# Fitting an antibody to a Halomonas molybdate transport regulator

The surface this antibody covers is mostly helical, bordered by loops and short stretches of strand. It offers a cluster of arginines, a pair of neighboring glutamates, and nonpolar patches of alanine, leucine and proline. It belongs to the molybdate transport system regulatory protein from Halomonas.

Target sequence: MTRTRHDRPTFQLRLVADRDVVLGPGKADLLAAIAREGSISAASRSLNMSYKKAWQLIETMNRHLPGEVIATSTGGSRRGGAHLTPLGEELLARYRTLQRRLDPEACDDARALLELITASGDD

Starting antibody variable domains: VH: EVQLQQSGPELVKPGASVKISCKASGYNLTDYPTNWVKQSHGKNLEWIGLIYLEEDIIRYNQKFKGKATLTVDKSSRTAYMELLSLTSEDSAVYYCARLGIVGPSFDVWGAGTTVTVSS VL: DIQMTQTTSSLSASLGDRVTISCRASQDIKKFLHWYQQKPDGTVNLLIFYAKNLKSGVPSRFSGSGSGTDYSLTISNLEQEDIATYFCQQASISPRTFGGGTKLEIK

All structures and binding outcomes here come from computation, not measurement. Residues are numbered sequentially along each chain, rather than by an antibody scheme. Each mutant is built on and compared with the best design so far, called the reference.

## 1. Heavy-chain 55 and light-chain 50

Problem: What happens with tyrosine in place of heavy-chain Glu55 and histidine in place of light-chain Tyr50?

Solution: Predicted affinity is much lower, and the mutant cannot be placed reliably on the target. In the reference, heavy-chain Glu55, in the CDR-H2 loop, forms salt bridges with target Arg36 and Arg96, while light-chain Tyr50 hydrogen-bonds to target Glu90. Losing the negative charge is a plausible cost, though either edit could be responsible.

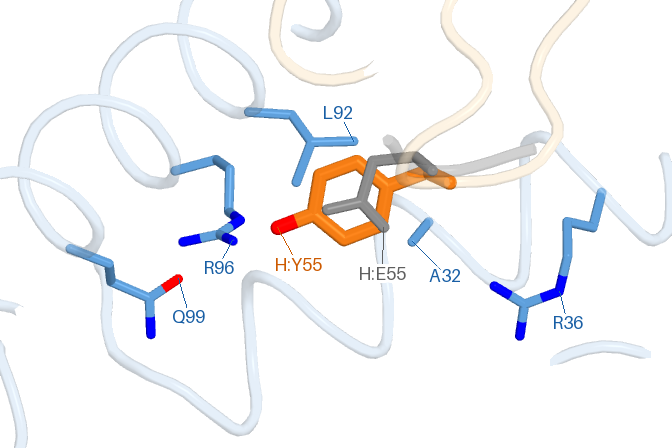
Tyrosine (orange) in place of heavy-chain Glu55 (gray), with target residues including Arg36 and Arg96 in blue. Here and below, any dashes link polar atoms that lie close in one sampled model; the text counts only contacts that most of the models share.

## 2. Heavy-chain 31 and 100

Problem: How does the design fare with glutamate in place of heavy-chain Asp31 and tyrosine in place of heavy-chain Gly100?

Solution: Predicted affinity is about the same, so the reference stays. The longer acid in CDR-H1 preserves the salt bridge, packing and backbone hydrogen bond with target Arg100. In CDR-H3, the tyrosine's backbone bonds to target Arg94 and heavy-chain Leu99 settles against target Glu90, without evident net benefit.

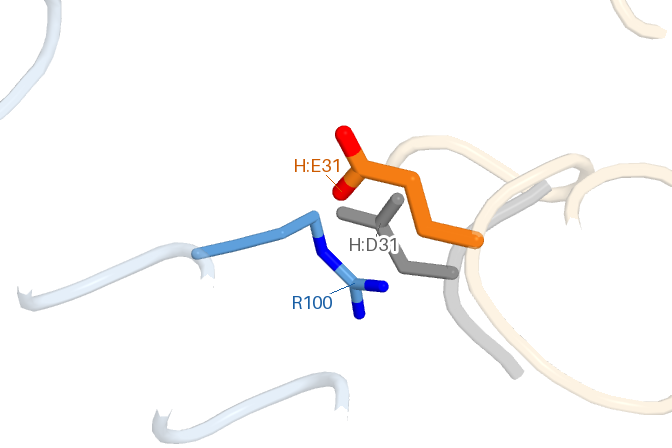
Glutamate in place of heavy-chain Asp31, with target Arg100.

## 3. Heavy-chain 99 and 100

Problem: What comes of lysine in place of heavy-chain Leu99 and alanine in place of heavy-chain Gly100?

Solution: This mutant has far lower predicted affinity and no dependable modelled complex. The original CDR-H3 residues only graze the target, leucine at Glu89 and Glu90, glycine at Arg94. Lysine looks suited to those acids, so the contacts leave the loss unexplained.

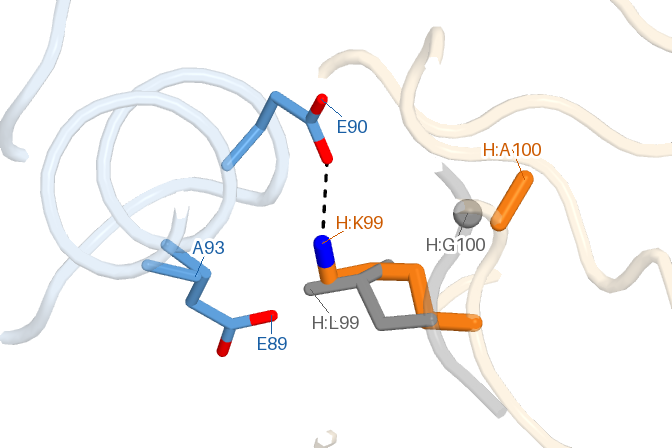
Lysine and alanine in place of heavy-chain Leu99 and Gly100, with target Glu89, Glu90 and Ala93.

## 4. Heavy-chain 52, 56 and 103

Problem: What if the heavy chain carries serine in place of Tyr52, glutamate in place of Asp56 and alanine in place of Gly103?

Solution: Predicted affinity falls sharply, and the binding arrangement becomes uncertain. The reference's tyrosine lies against target Leu92 and Ala93, its aspartate meets target Arg36, and its glycine brushes target Arg94. Serine is too small to replace an aromatic ring's packing, making it a likely but unisolated cause.

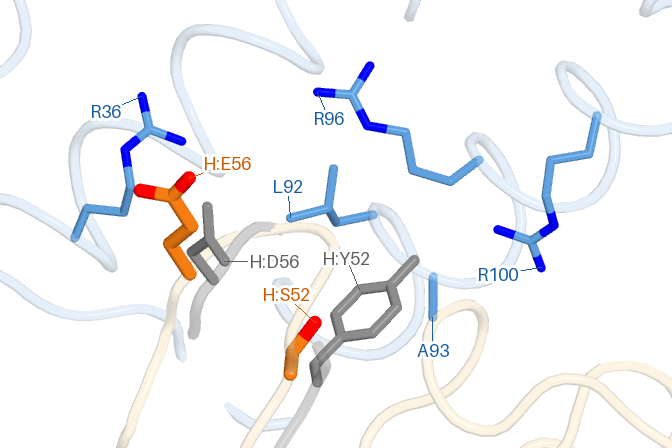
Serine and glutamate in place of heavy-chain Tyr52 and Asp56, with target Arg36, Leu92 and Ala93.

## 5. Heavy-chain 55 and light-chain 96

Problem: What is the effect of aspartate in place of heavy-chain Glu55 and valine in place of light-chain Arg96?

Solution: Predicted affinity is lower, with no trustworthy placement. One edit shortens the acid that pairs with target Arg36 and Arg96. The other removes a CDR-L3 arginine that rests on target Pro86 and pairs with target Glu89. Both alter salt-bridging residues, but their effects cannot be separated.

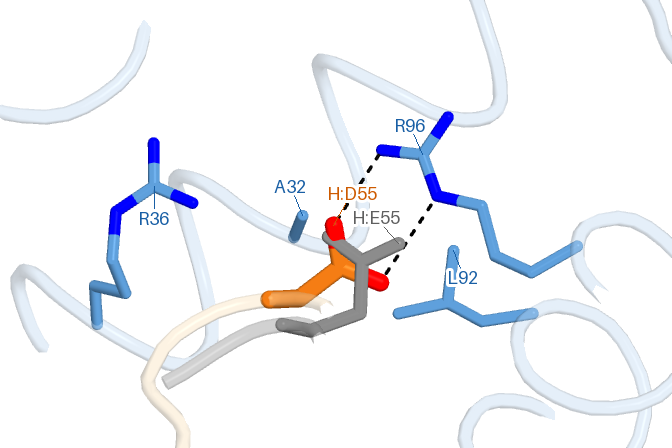
Aspartate in place of heavy-chain Glu55, with target Ala32, Arg36, Leu92 and Arg96.

## 6. Heavy-chain 103, light-chain 91 and 94

Problem: What about arginine in place of heavy-chain Gly103, tyrosine in place of light-chain Ala91 and leucine in place of light-chain Ser94?

Solution: The result is lower predicted affinity and an unsettled binding mode. All three original residues skim the target: glycine at Arg94, alanine at Pro86 and Leu87, serine at His83, Leu84 and Pro86. Enlarging them together may crowd the interface.

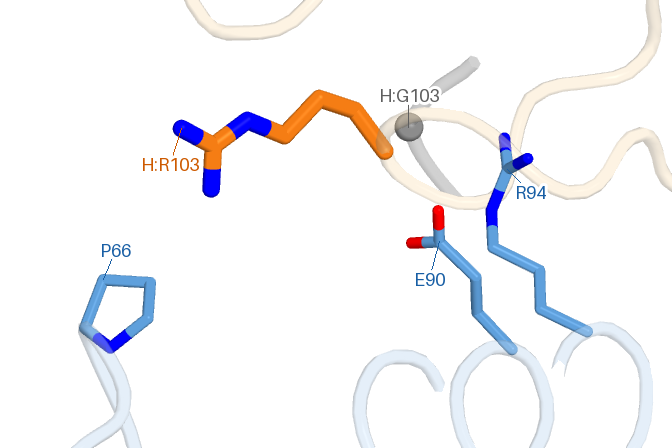
Arginine in place of heavy-chain Gly103, overlaid on the reference pose, with target Pro66, Glu90 and Arg94.

## 7. Heavy-chain 55, 101 and 102

Problem: How does a heavy chain with aspartate in place of Glu55, threonine in place of Ile101 and leucine in place of Val102 compare?

Solution: Predicted affinity is higher, and all three edits enter the reference. The aspartate gives up the salt bridge to target Arg36 but keeps its backbone bond there, still pairs with target Arg96, and adds packing against target Ala32. Threonine retains the backbone bond to target Arg94, while leucine only brushes target Glu90.

Nearby, heavy-chain Tyr52 and Glu54 now lean on target Arg96, and heavy-chain Leu99 on target Glu90. A closer overall fit may explain the gain. The same aspartate appears in mutant 5, so its company seems to matter.

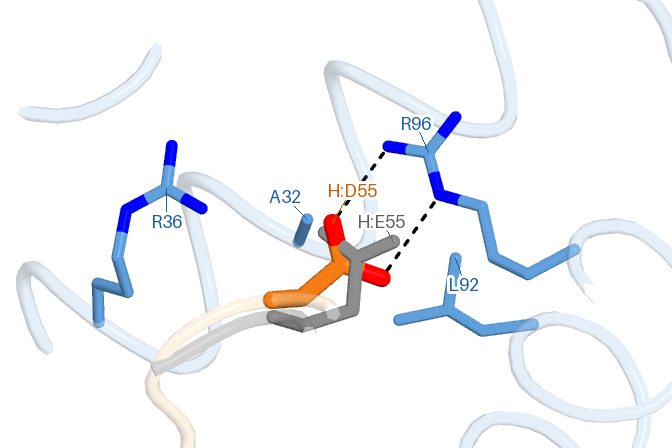
Aspartate in place of heavy-chain Glu55, among target Ala32, Arg36, Leu92 and Arg96.

## 8. Heavy-chain 54 and 103, light-chain 96

Problem: What follows from valine in place of heavy-chain Glu54, lysine in place of heavy-chain Gly103 and valine in place of light-chain Arg96?

Solution: Predicted affinity is much higher, making this the reference. The heavy-chain valine keeps the packing against target Arg96, and the light-chain valine that against target Pro86, although salt bridges to target Arg100 and Glu89 disappear. Lysine sits loosely by target Pro66 and Glu90, lacking the glycine's backbone bond to the latter.

Heavy-chain Asp31 trades packing against target Arg100 for packing against Thr97 and backbone bonds to target Arg94 and Thr97, while heavy-chain Gly100 loses its bond to target Arg94. This rearrangement may outweigh the lost salt bridges, whose charges can be costly to strip of water.

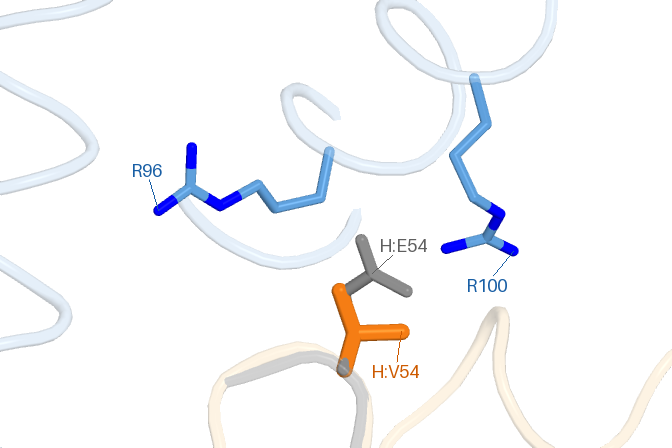
Valine in place of heavy-chain Glu54, with target Arg96 and Arg100.

## 9. Heavy-chain 54 and 100, light-chain 32

Problem: What happens with alanine in place of heavy-chain Val54, serine in place of heavy-chain Gly100 and leucine in place of light-chain Phe32?

Solution: Predicted affinity drops steeply. Alanine loses the valine's hold on target Arg96. In CDR-L1, phenylalanine spans target Pro66, Gly67 and Leu87, whereas leucine covers only Pro66. Serine gains a backbone bond to target Arg94, but heavy-chain Asp31 leaves target Arg94 and Thr97 for Arg100. Reduced nonpolar coverage probably contributes to the loss.

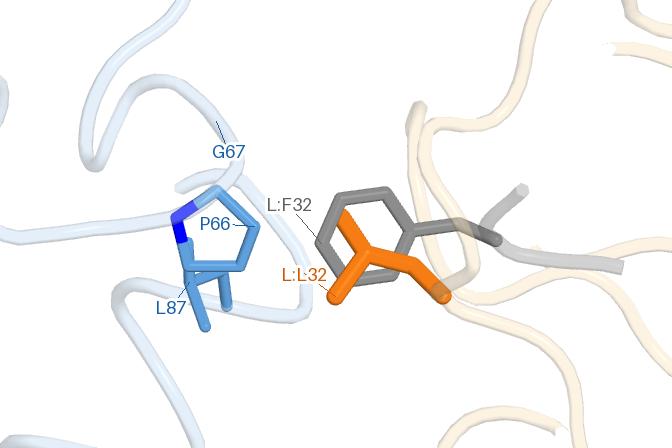
Leucine in place of light-chain Phe32, with target Pro66, Gly67 and Leu87.

## 10. Heavy-chain 55, 99 and 102

Problem: What if the heavy chain takes proline in place of Asp55, alanine in place of Leu99 and phenylalanine in place of Leu102?

Solution: Predicted affinity is far lower, and no convincing complex emerges. Proline has neither the aspartate's charge nor a backbone NH, and may disturb the loop beside target Arg36 and Arg96. Alanine trims a side chain lying across target Glu89 and Glu90, while phenylalanine adds bulk where contact is slight. Any of these could contribute.

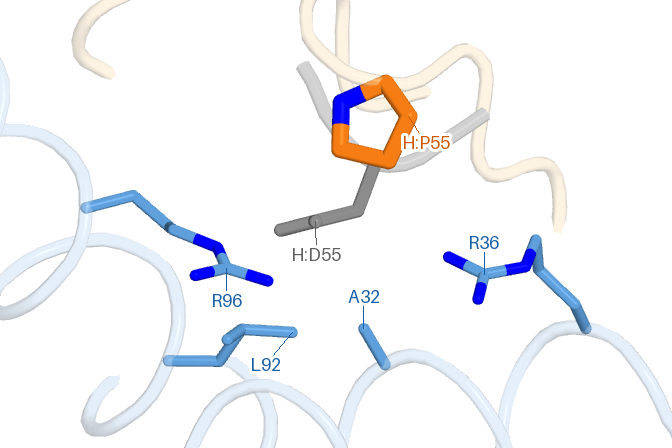
Proline in place of heavy-chain Asp55, overlaid on the reference pose, with target Arg36 and Arg96.

## 11. Heavy-chain 33 and 104

Problem: How do valine in place of heavy-chain Pro33 and alanine in place of heavy-chain Pro104 play out?

Solution: The pair gives higher predicted affinity and is carried forward. Valine, in CDR-H1, touches target Ala93 more lightly than proline does. Alanine stays against target Pro86 and exchanges packing with target Leu87 and Glu90 for a backbone bond to Glu90, as heavy-chain Lys103 gains one too. Replacing proline frees a backbone NH, which plausibly suits this acid, though neither edit is tested alone.

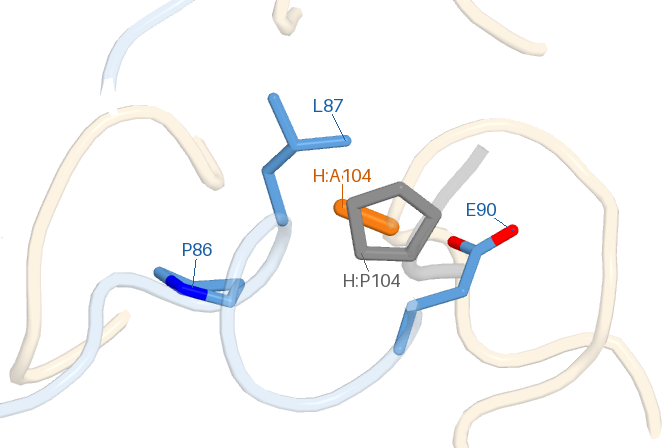
Alanine in place of heavy-chain Pro104, with target Pro86, Leu87 and Glu90.

## 12. Light-chain 92 and 93

Problem: What comes of asparagine in place of light-chain Ser92 and leucine in place of light-chain Ile93?

Solution: Predicted affinity is essentially unchanged, and neither edit is kept. Before and after, these CDR-L3 positions make only glancing contact around target Ala71, Thr85 and Pro86, probably leaving conservative edits little to alter.

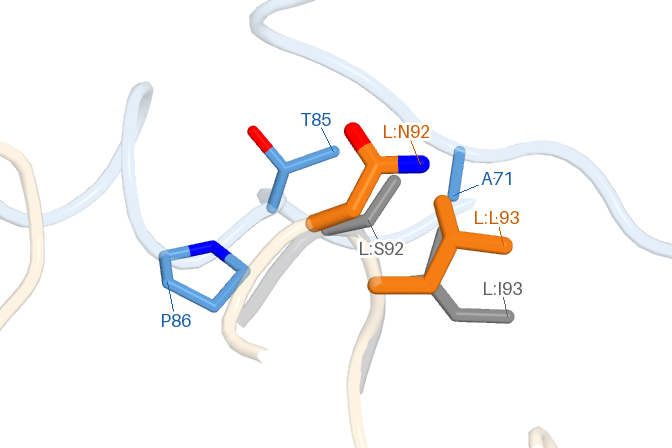
Asparagine and leucine in place of light-chain Ser92 and Ile93, with target Ala71, Thr85 and Pro86.

## 13. Heavy-chain 59 and 101

Problem: What about lysine in place of heavy-chain Arg59 and asparagine in place of heavy-chain Thr101?

Solution: Predicted affinity holds roughly level, so the reference stands. Lysine keeps the packing with target His83 and adds a hydrogen bond to the backbone of target Leu84. Asparagine bonds to target Arg94, which threonine merely grazes. These bonds may just replace ones made with water.

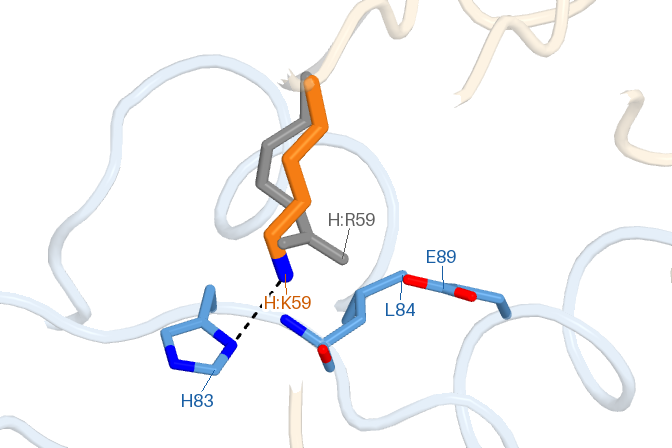
Lysine in place of heavy-chain Arg59, with target His83, Leu84 and Glu89.

## 14. Light-chain 92 and 94

Problem: What is the effect of arginine in place of light-chain Ser92 and aspartate in place of light-chain Ser94?

Solution: Little changes in predicted affinity, and the serines stay. Both serines touch the target only lightly. Arginine forms a salt bridge with target Glu68, but aspartate rests on target Pro86 close to the like charge of target Glu89, and light-chain Val96 loses its packing. Gains and costs may cancel.

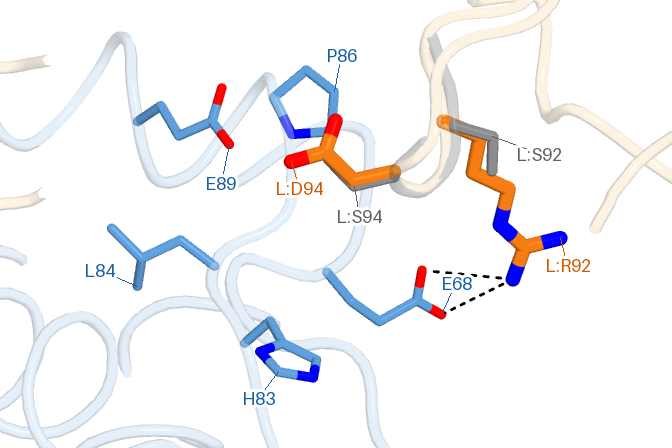
Arginine and aspartate in place of light-chain Ser92 and Ser94, with target Glu68, Pro86 and Glu89.

## 15. Heavy-chain 55, 103 and 104

Problem: How does a heavy chain with glutamate in place of Asp55, glycine in place of Lys103 and proline in place of Ala104 compare?

Solution: With these starting residues restored, predicted affinity is lower. Glutamate pairs with target Arg36 and Arg96 but lacks the aspartate's backbone bond. Both edited CDR-H3 positions lose their backbone bonds to target Glu90, though heavy-chain Thr101 gains one. Packing also thins at heavy-chain Tyr52 and light-chain Phe32 and Val96, suggesting a generally looser fit.

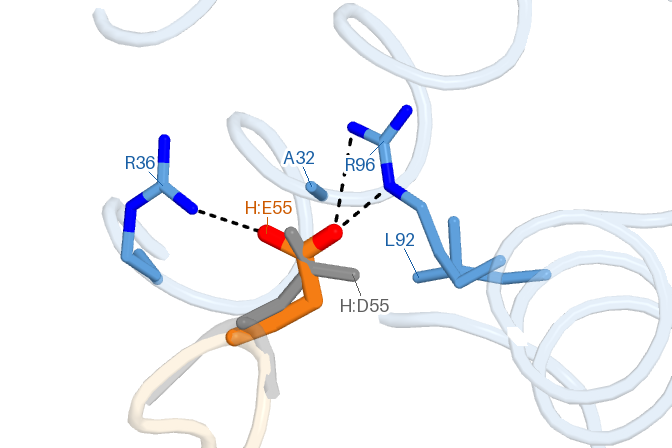
Glutamate in place of heavy-chain Asp55, with target Ala32, Arg36, Leu92 and Arg96.

## What this target wants

The best design is mutant 11, which also carries the edits of mutants 7 and 8. Its predicted affinity is much higher than the starting antibody's, and its interface is modelled with confidence.

Final sequence: VH: EVQLQQSGPELVKPGASVKISCKASGYNLTDYVTNWVKQSHGKNLEWIGLIYLVDDIIRYNQKFKGKATLTVDKSSRTAYMELLSLTSEDSAVYYCARLGTLKASFDVWGAGTTVTVSS VL: DIQMTQTTSSLSASLGDRVTISCRASQDIKKFLHWYQQKPDGTVNLLIFYAKNLKSGVPSRFSGSGSGTDYSLTISNLEQEDIATYFCQQASISPVTFGGGTKLEIK

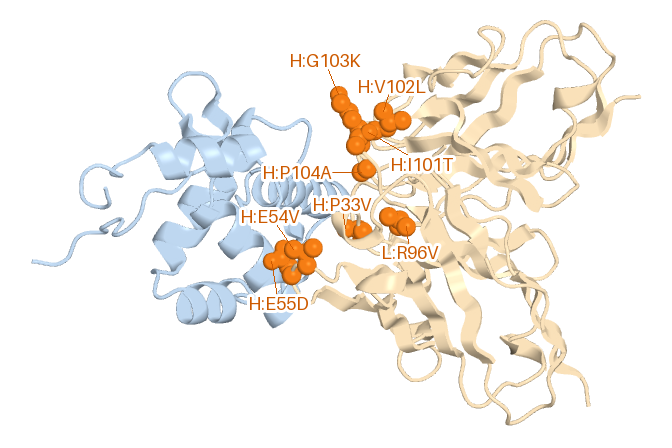
The final complex, with the target pale blue, the antibody pale orange and side chains that differ from the start as orange spheres.

At the target's arginines, the predictions favor acids backed by packing. Heavy-chain Asp55 pairs with target Arg36 and Arg96, and heavy-chain Asp31 with target Arg100. Aromatic heavy-chain Tyr52 covers target Leu92, Ala93 and Arg96, with nonpolar heavy-chain Val54 alongside.

At target Glu90, they favor backbone hydrogen bonds from heavy-chain Lys103 and Ala104, with heavy-chain Leu99 lying across target Glu89 and Glu90. On the target's loops, they favor the ring of light-chain Phe32 over target Pro66, Gly67 and Leu87, and compact light-chain Ala91 and Val96 against target Pro86.

Because every edit comes in a group, the cautions are inferences. The predictions disfavor shrinking those two aromatics, removing the acid at heavy-chain 55, replacing heavy-chain Leu99 with lysine or alanine, restoring proline at heavy-chain 104, and enlarging several small interface residues at once. An extra salt bridge or hydrogen bond is no guarantee of higher predicted affinity.